User: The target is a DUF4351 domain-containing protein from Microcystis: MMTLSPELQSSLESKIKQFEEERTMPLISNMELRGRKIGEEIGELRGIERGKEIGVLEKSRDAIKTVLTVRFGQISSEIEEIIGKMTNPTILEELLKLAATANSLAEFRQSLARIQ

The starting nanobody is: QVQLQESGGGLVQAGGSLRLSCAASGSSLSNYDTTWYRQAPGKQREWVATMYINGNIMYASSVEGRFTLSRDNAKNTVYLQMNSLKPEDTAVYYCNLLLDDDNYWGQGTQVTVSS

A model of the two together, with the target as the first chain:
Amino acid sequence: MMTLSPELQSSLESKIKQFEEERTMPLISNMELRGRKIGEEIGELRGIERGKEIGVLEKSRDAIKTVLTVRFGQISSEIEEIIGKMTNPTILEELLKLAATANSLAEFRQSLARIQ
Amino acid sequence: QVQLQESGGGLVQAGGSLRLSCAASGSSLSNYDTTWYRQAPGKQREWVATMYINGNIMYASSVEGRFTLSRDNAKNTVYLQMNSLKPEDTAVYYCNLLLDDDNYWGQGTQVTVSS
Repeated sequence: MMTLSPELQSSLESKIKQFEEERTMPLISNMELRGRKIGEEIGELRGIERGKEIGVLEKSRDAIKTVLTVRFGQISSEIEEIIGKMTNPTILEELLKLAATANSLAEFRQSLARIQ
Repeated sequence: QVQLQESGGGLVQAGGSLRLSCAASGSSLSNYDTTWYRQAPGKQREWVATMYINGNIMYASSVEGRFTLSRDNAKNTVYLQMNSLKPEDTAVYYCNLLLDDDNYWGQGTQVTVSS
């Protein structure tokens, strides 16, 4: 039941501690570099997603104006500006359905006033 | 027949205020959407604000927060309160009533905002 000498045990513990520190230091640096690269990629993906959201809003507004123009002729600056203020894609989709189904431009205008 | 008379225009310094009135005769304003438009020389007519039959009010982006629509049913008159006026608000202001095919216009009132 002989234990290691105090000097040998101390030396072994020191080497183990040193080895653990050496392994840990490089891994921390690699994790920081990966974290920075991942953050840059997430930032780029969020920028692309934001651009797609803005593009969807503009396309929806253009579609509504196109349908109204085809069906009823030139639309007023009132209707153009109100549609241009809309930022909710669900409301714009309902407005597109209304533009396609309304019996008159007057009916569309009155329904537009009810949608806040 | 419905007739509209605008009033309250004039000359005002930038930052000032004016209140325009649109008085109707021949029918109640409550039967119509009431709209203010404006037109500066050489420009297309521009929407300013609408009070709809259901009572909802909408404003153009260029005037929102500065202009306020209100109505006095007893006087059969719509008001456009115009605050924090800017030189670009200079125009002839027209009152319009609309319901289906009924479309009535006033003669206009001049607003001039000096810098």

All structures and binding effects here are computed predictions, not measurements.

With each chain numbered sequentially, what does the nanobody change Y52W do in the first round?

Advisor: It scores far below the starting design, which remains the parent, the design on which changes are made. In the binder's CDR2, Y52 hydrogen-bonds to target E78 and rests against target A113. Tryptophan has a larger ring system and no hydroxyl, but the variant cannot be placed reliably on the target, so the cause of the drop is unclear.

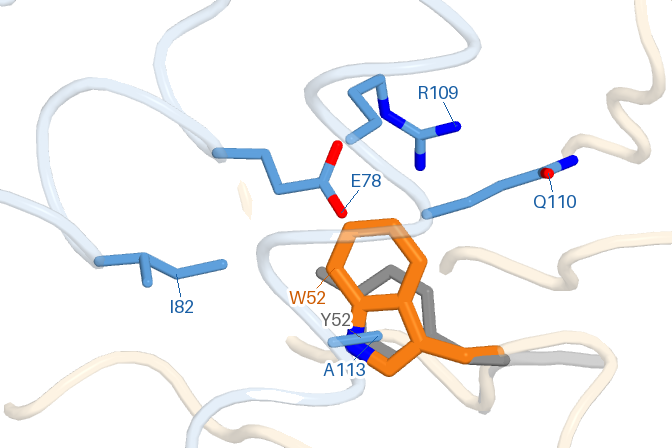
Y52W is laid onto the parent's pose near target E78, R109 and A113, with the old side chain gray, the new one orange and target residues blue. Throughout, dashed lines are the polar contacts of just the one model drawn; some don't hold up in repeat predictions, and the text doesn't count them.

User: What about N54Q together with L98W?

Advisor: This variant is expected to be a weaker binder, and neither change is kept. In the parent, N54 in CDR2 only grazes target A113 and R114, while L98 in CDR3 lies against target R109. Both replacements add bulk, but their contacts are uncertain and either could be responsible.

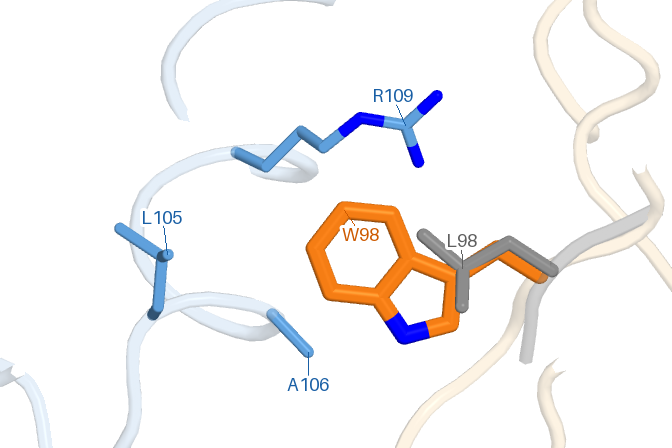
L98W is shown with target L105, A106 and R109.

User: How do T50Y and Y59E fare?

Advisor: Together they score far below the parent and are dropped. Both sit in CDR2, where T50 hydrogen-bonds to target E78 and the backbone of Y59 bonds to target K85. No dependable binding arrangement emerges for the variant. A tyrosine may be too large to reproduce threonine's short-range bond, though this round cannot separate the two changes.

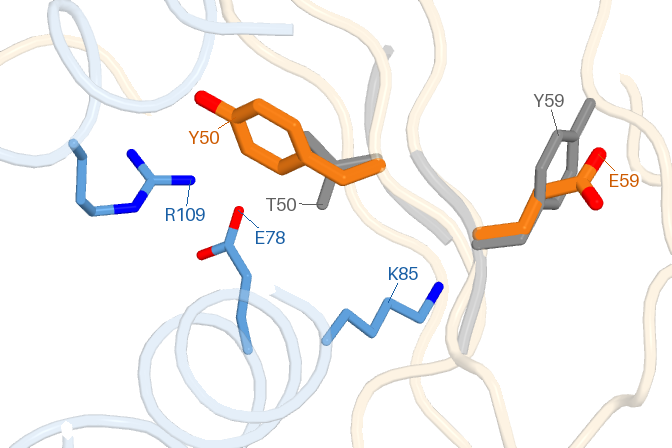
T50Y and Y59E are overlaid on the parent's pose beside target E78, K85 and R109.

User: What happens with N56I?

Advisor: It is expected to give a much weaker binder, so the parent stays. N56, in CDR2, hydrogen-bonds to the backbone of target A113. Isoleucine's side chain has no polar group to do that, which may be why the variant finds no well-defined position on the target.

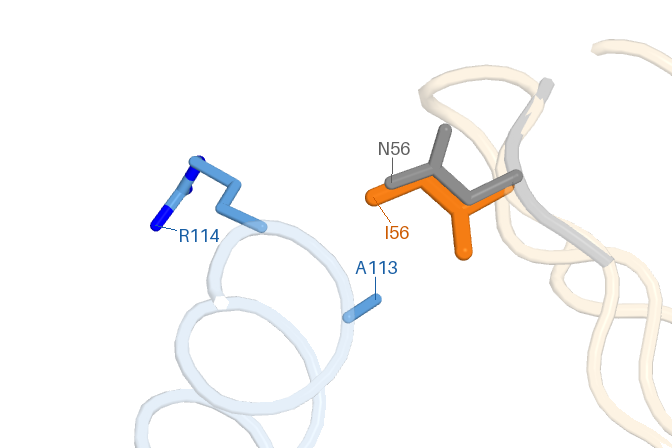
N56I is placed on the parent's pose next to target A113 and R114.

User: And N56L?

Advisor: That also scores far below the parent and is discarded. Leucine is closer to asparagine in shape, yet its placement is just as uncertain. This suggests that the amide's bond to the target backbone matters more than filling the space.

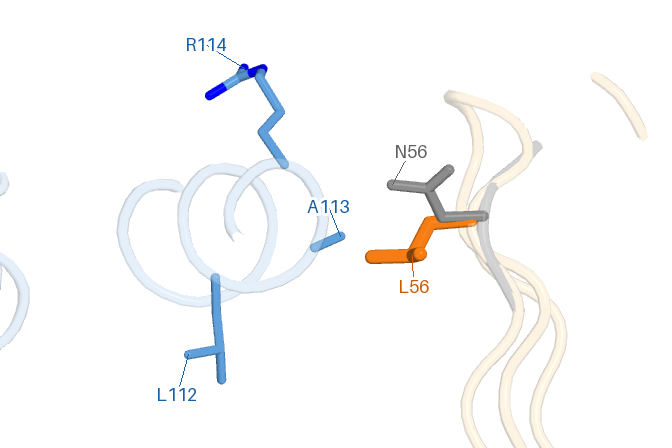
N56L is superimposed on the parent's pose with target L112, A113 and R114.

User: What does D33W do?

Advisor: A much weaker binder is expected, and D33 is retained. This CDR1 aspartate forms a salt bridge with target R109. Tryptophan can stack against arginine, but the model offers no trustworthy arrangement showing that here. Losing the negative charge and adding bulk are both plausible causes.

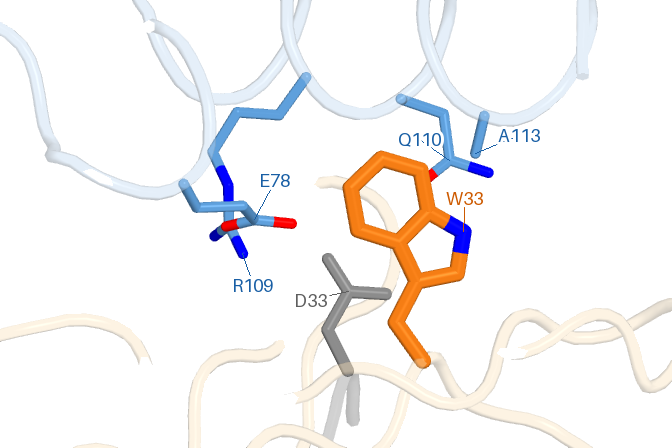
D33W appears with target E78, R109, Q110 and A113.

User: How about D33L with Y52W?

Advisor: The pair scores far below the parent and is set aside. Leucine cannot make binder D33's salt bridge to target R109, and tryptophan lacks the hydroxyl that Y52 offers target E78. The new contacts are unresolved. Since Y52W already does poorly on this parent, the round says little about D33L itself.

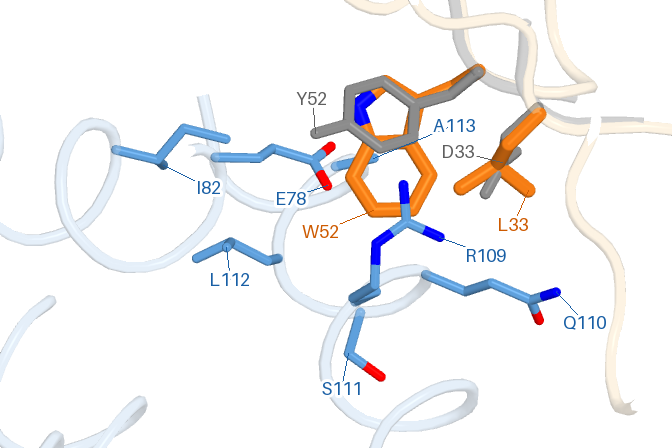
Y52W and D33L are laid onto the parent's pose near target E78, R109, Q110 and A113.

User: What comes of I53L and N56Y?

Advisor: The result is expected to be a much weaker binder, and the parent stands. In CDR2, I53 makes no consistent contact with the target, whereas N56 bonds to the backbone of target A113. The variant has no reliable placement. The earlier changes at 56 make N56Y the likelier cause, though it is not isolated.

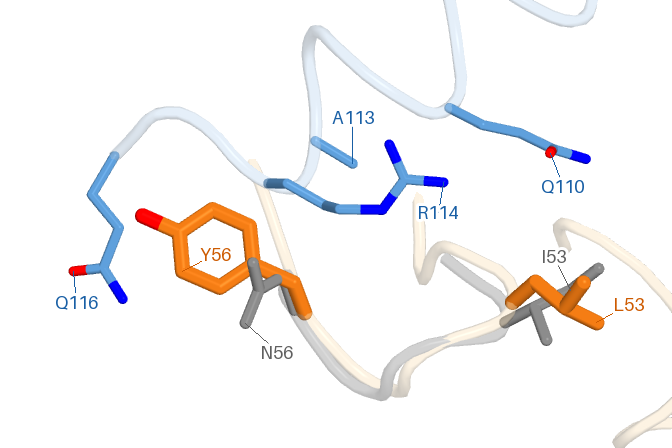
N56Y and I53L are overlaid on the parent's pose by target Q110, A113, R114 and Q116.

User: And Y52L combined with L98W?

Advisor: This combination scores far below the parent, so neither carries forward. Leucine removes the ring and hydroxyl with which binder Y52 meets target A113 and E78, while tryptophan enlarges the residue lying against target R109. Where the new side chains would settle is unknown, and either could contribute.

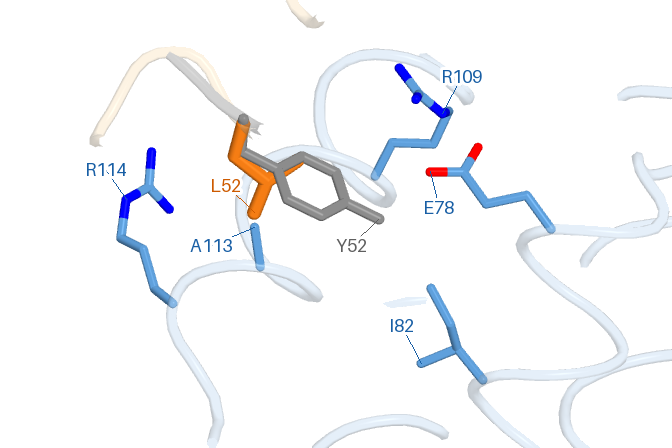
Y52L is placed on the parent's pose among target E78, I82, R109 and A113.

User: What is the effect of N56L plus L98Y?

Advisor: It is expected to be a much weaker binder and is not kept. The binder gives up the amide that bonds to target A113 and trades the leucine against target R109 for an aromatic ring, with no clear complex resulting. N56L alone causes a large drop, so the effect of L98Y remains open.

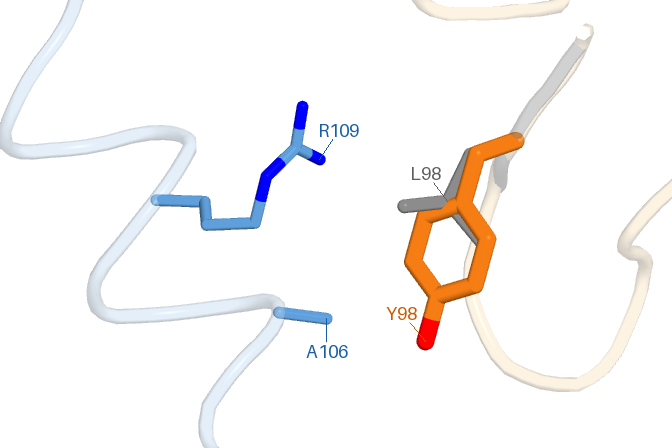
L98Y is superimposed on the parent's pose beside target A106 and R109.

User: How do N54I and Y59F fare?

Advisor: They score above the parent, and this variant becomes the new parent. Where binder N54 only brushes target A113 and R114, I54 packs against both. A nonpolar side chain plausibly suits alanine's methyl group and the hydrocarbon stretch of arginine. Binder F59 keeps the bond to target K85, which runs through the binder's backbone and needs no hydroxyl. The contacts point toward N54I, but neither change is tested alone.

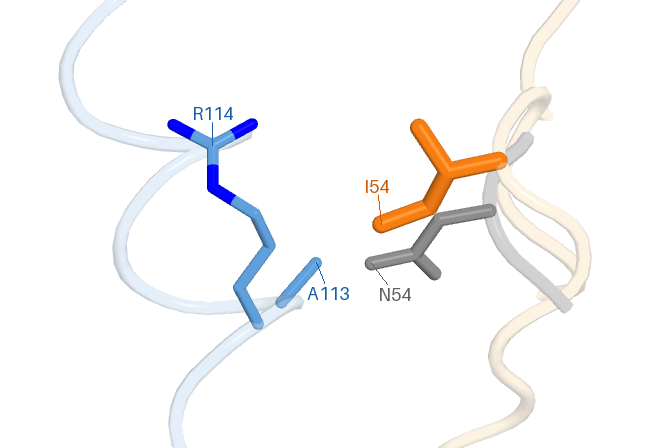
N54I is shown with target A113 and R114.

User: What about N56Y with D100V?

Advisor: That pair scores far below the new parent and is dropped. Binder N56 bonds to the backbone of target A113, while D100 in CDR3 only skims target A106. The variant's contacts cannot be assigned, but the outcome matches every other replacement of N56, again suggesting that its amide matters.

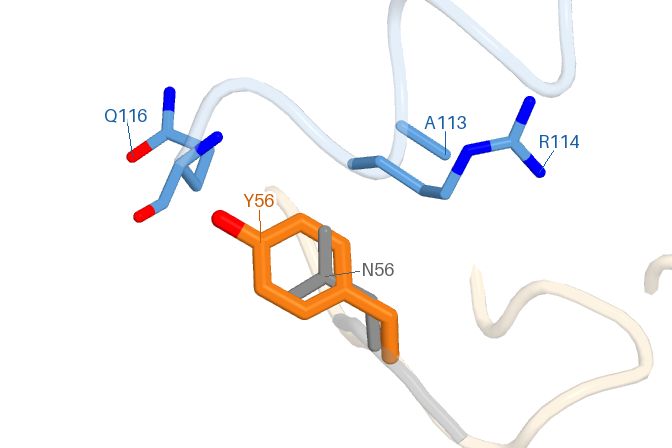
N56Y is laid onto the parent's pose near target A113, R114 and Q116.

User: What does Y52K do?

Advisor: It is expected to make a much weaker binder, leaving the parent unchanged. Lysine might in principle replace tyrosine's hydrogen bond to target E78 with a salt bridge, but no convincing complex supports that. A flexible, charged chain may be a poor substitute for a ring against target A113, especially near the positive target R109.

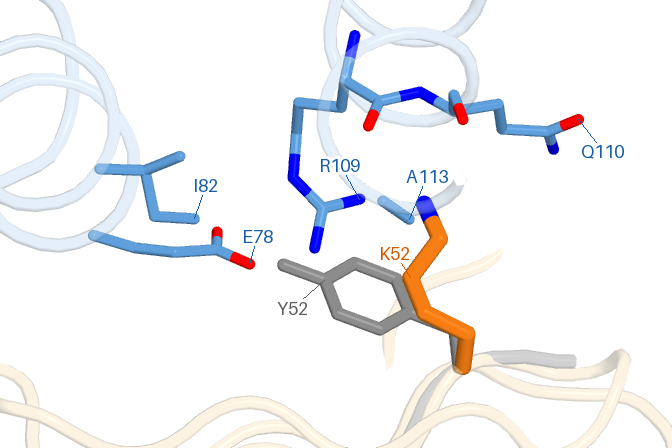
Y52K is overlaid on the parent's pose with target E78, R109 and A113.

User: And M58L?

Advisor: It scores about level with the parent, so M58 stays. This CDR2 methionine touches target I82 and A113, while leucine touches target I82 and Q116. Either hydrophobic side chain seems able to cover I82.

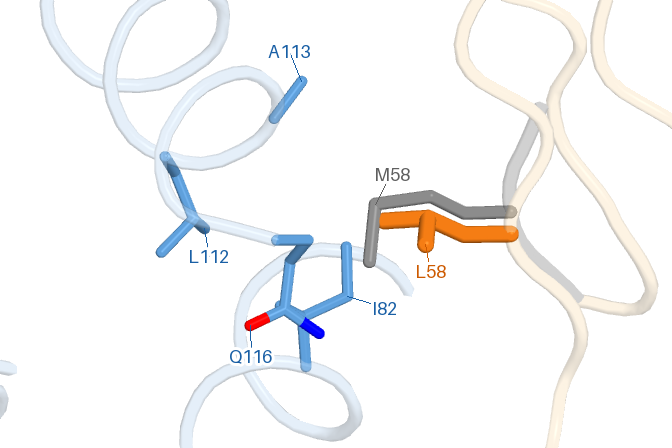
M58L appears with target I82, L112, A113 and Q116.

User: What does Y52W do on the current parent?

Advisor: Here it is expected to give a stronger binder, and it joins N54I and Y59F in the parent. Binder W52 loses tyrosine's hydrogen bond to target E78 but keeps the contact with A113 and extends across target R109 and L112. The broader packing may outweigh the lost bond.

The same change scores far below the starting design in the first round, so its effect depends on N54I, Y59F or both. Perhaps nearby I54 steadies the loop against the target so that the larger ring can fit.

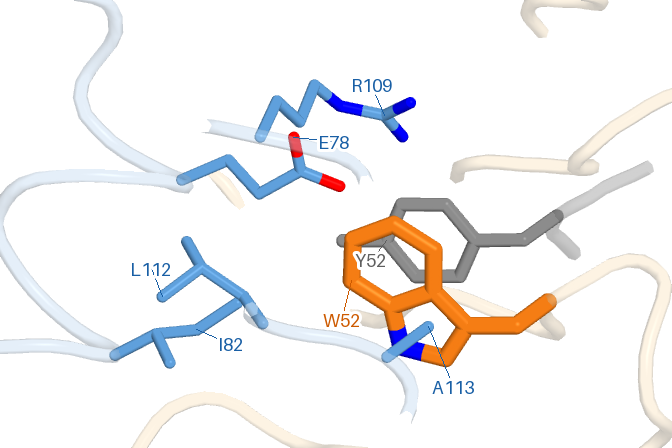
Y52W is shown among target E78, I82, R109, L112 and A113.

User: How about T35V with I53V?

Advisor: The variant scores above the parent, and both changes are kept. In CDR1, T35 makes only glancing contact with target E78 and R109, whereas V35 sits against E78. Valine swaps threonine's hydroxyl for a methyl group, which may fit better along glutamate's hydrocarbon portion. Binder position 53 has no lasting target contact before or after, although an indirect contribution cannot be excluded.

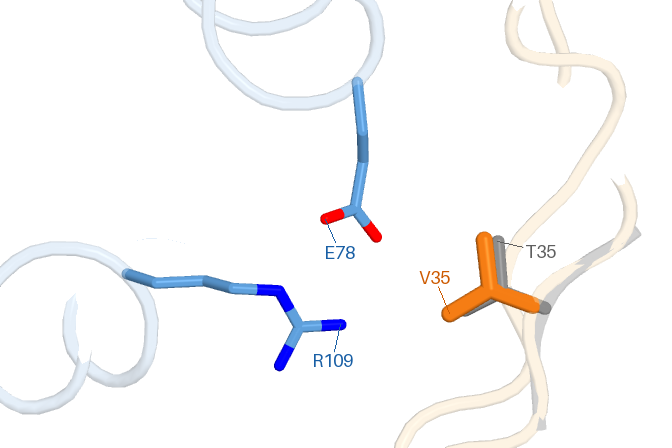
T35V is shown beside target E78 and R109.

User: Which design is best overall, and what does this target want from a binder?

Advisor: The best carries T35V, Y52W, I53V, N54I and Y59F, and is expected to be a much stronger binder than the start, with a confidently modelled interface. Its sequence is: QVQLQESGGGLVQAGGSLRLSCAASGSSLSNYDTVWYRQAPGKQREWVATMWVIGNIMFASSVEGRFTLSRDNAKNTVYLQMNSLKPEDTAVYYCNLLLDDDNYWGQGTQVTVSS

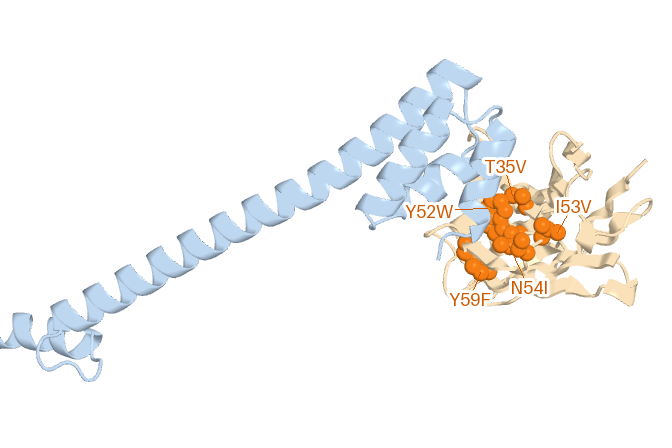
The whole final complex has the target in pale blue and the binder in pale orange, with side chains that differ from the start as orange spheres.

The predictions favor polar anchors with nonpolar packing around them. The binder's D33 pairs with target R109 and bonds to Q110, its small T50 bonds to target E78, and its N56 bonds to the target backbone at A113 and I115. Target K85 is held by the backbone of binder F59 and a salt bridge from framework E64. Framework W47 lies across target S77, E78, E81 and I82, though neither it nor E64 is varied.

For packing, they favor binder I54 against target A113 and R114, a large aromatic at binder 52 over target R109, L112 and A113, and binder V35 against target E78. Methionine or leucine at binder 58 covers target I82, and binder L98 rests on target R109.

They argue against hydrophobic replacements for binder D33 or N56, and against lysine at 52. Leucine at 52, tyrosine at 50 and aromatics at 98 also look unfavorable, though only in paired changes. Tryptophan at 52 is favored only on the parent that already carries I54 and F59.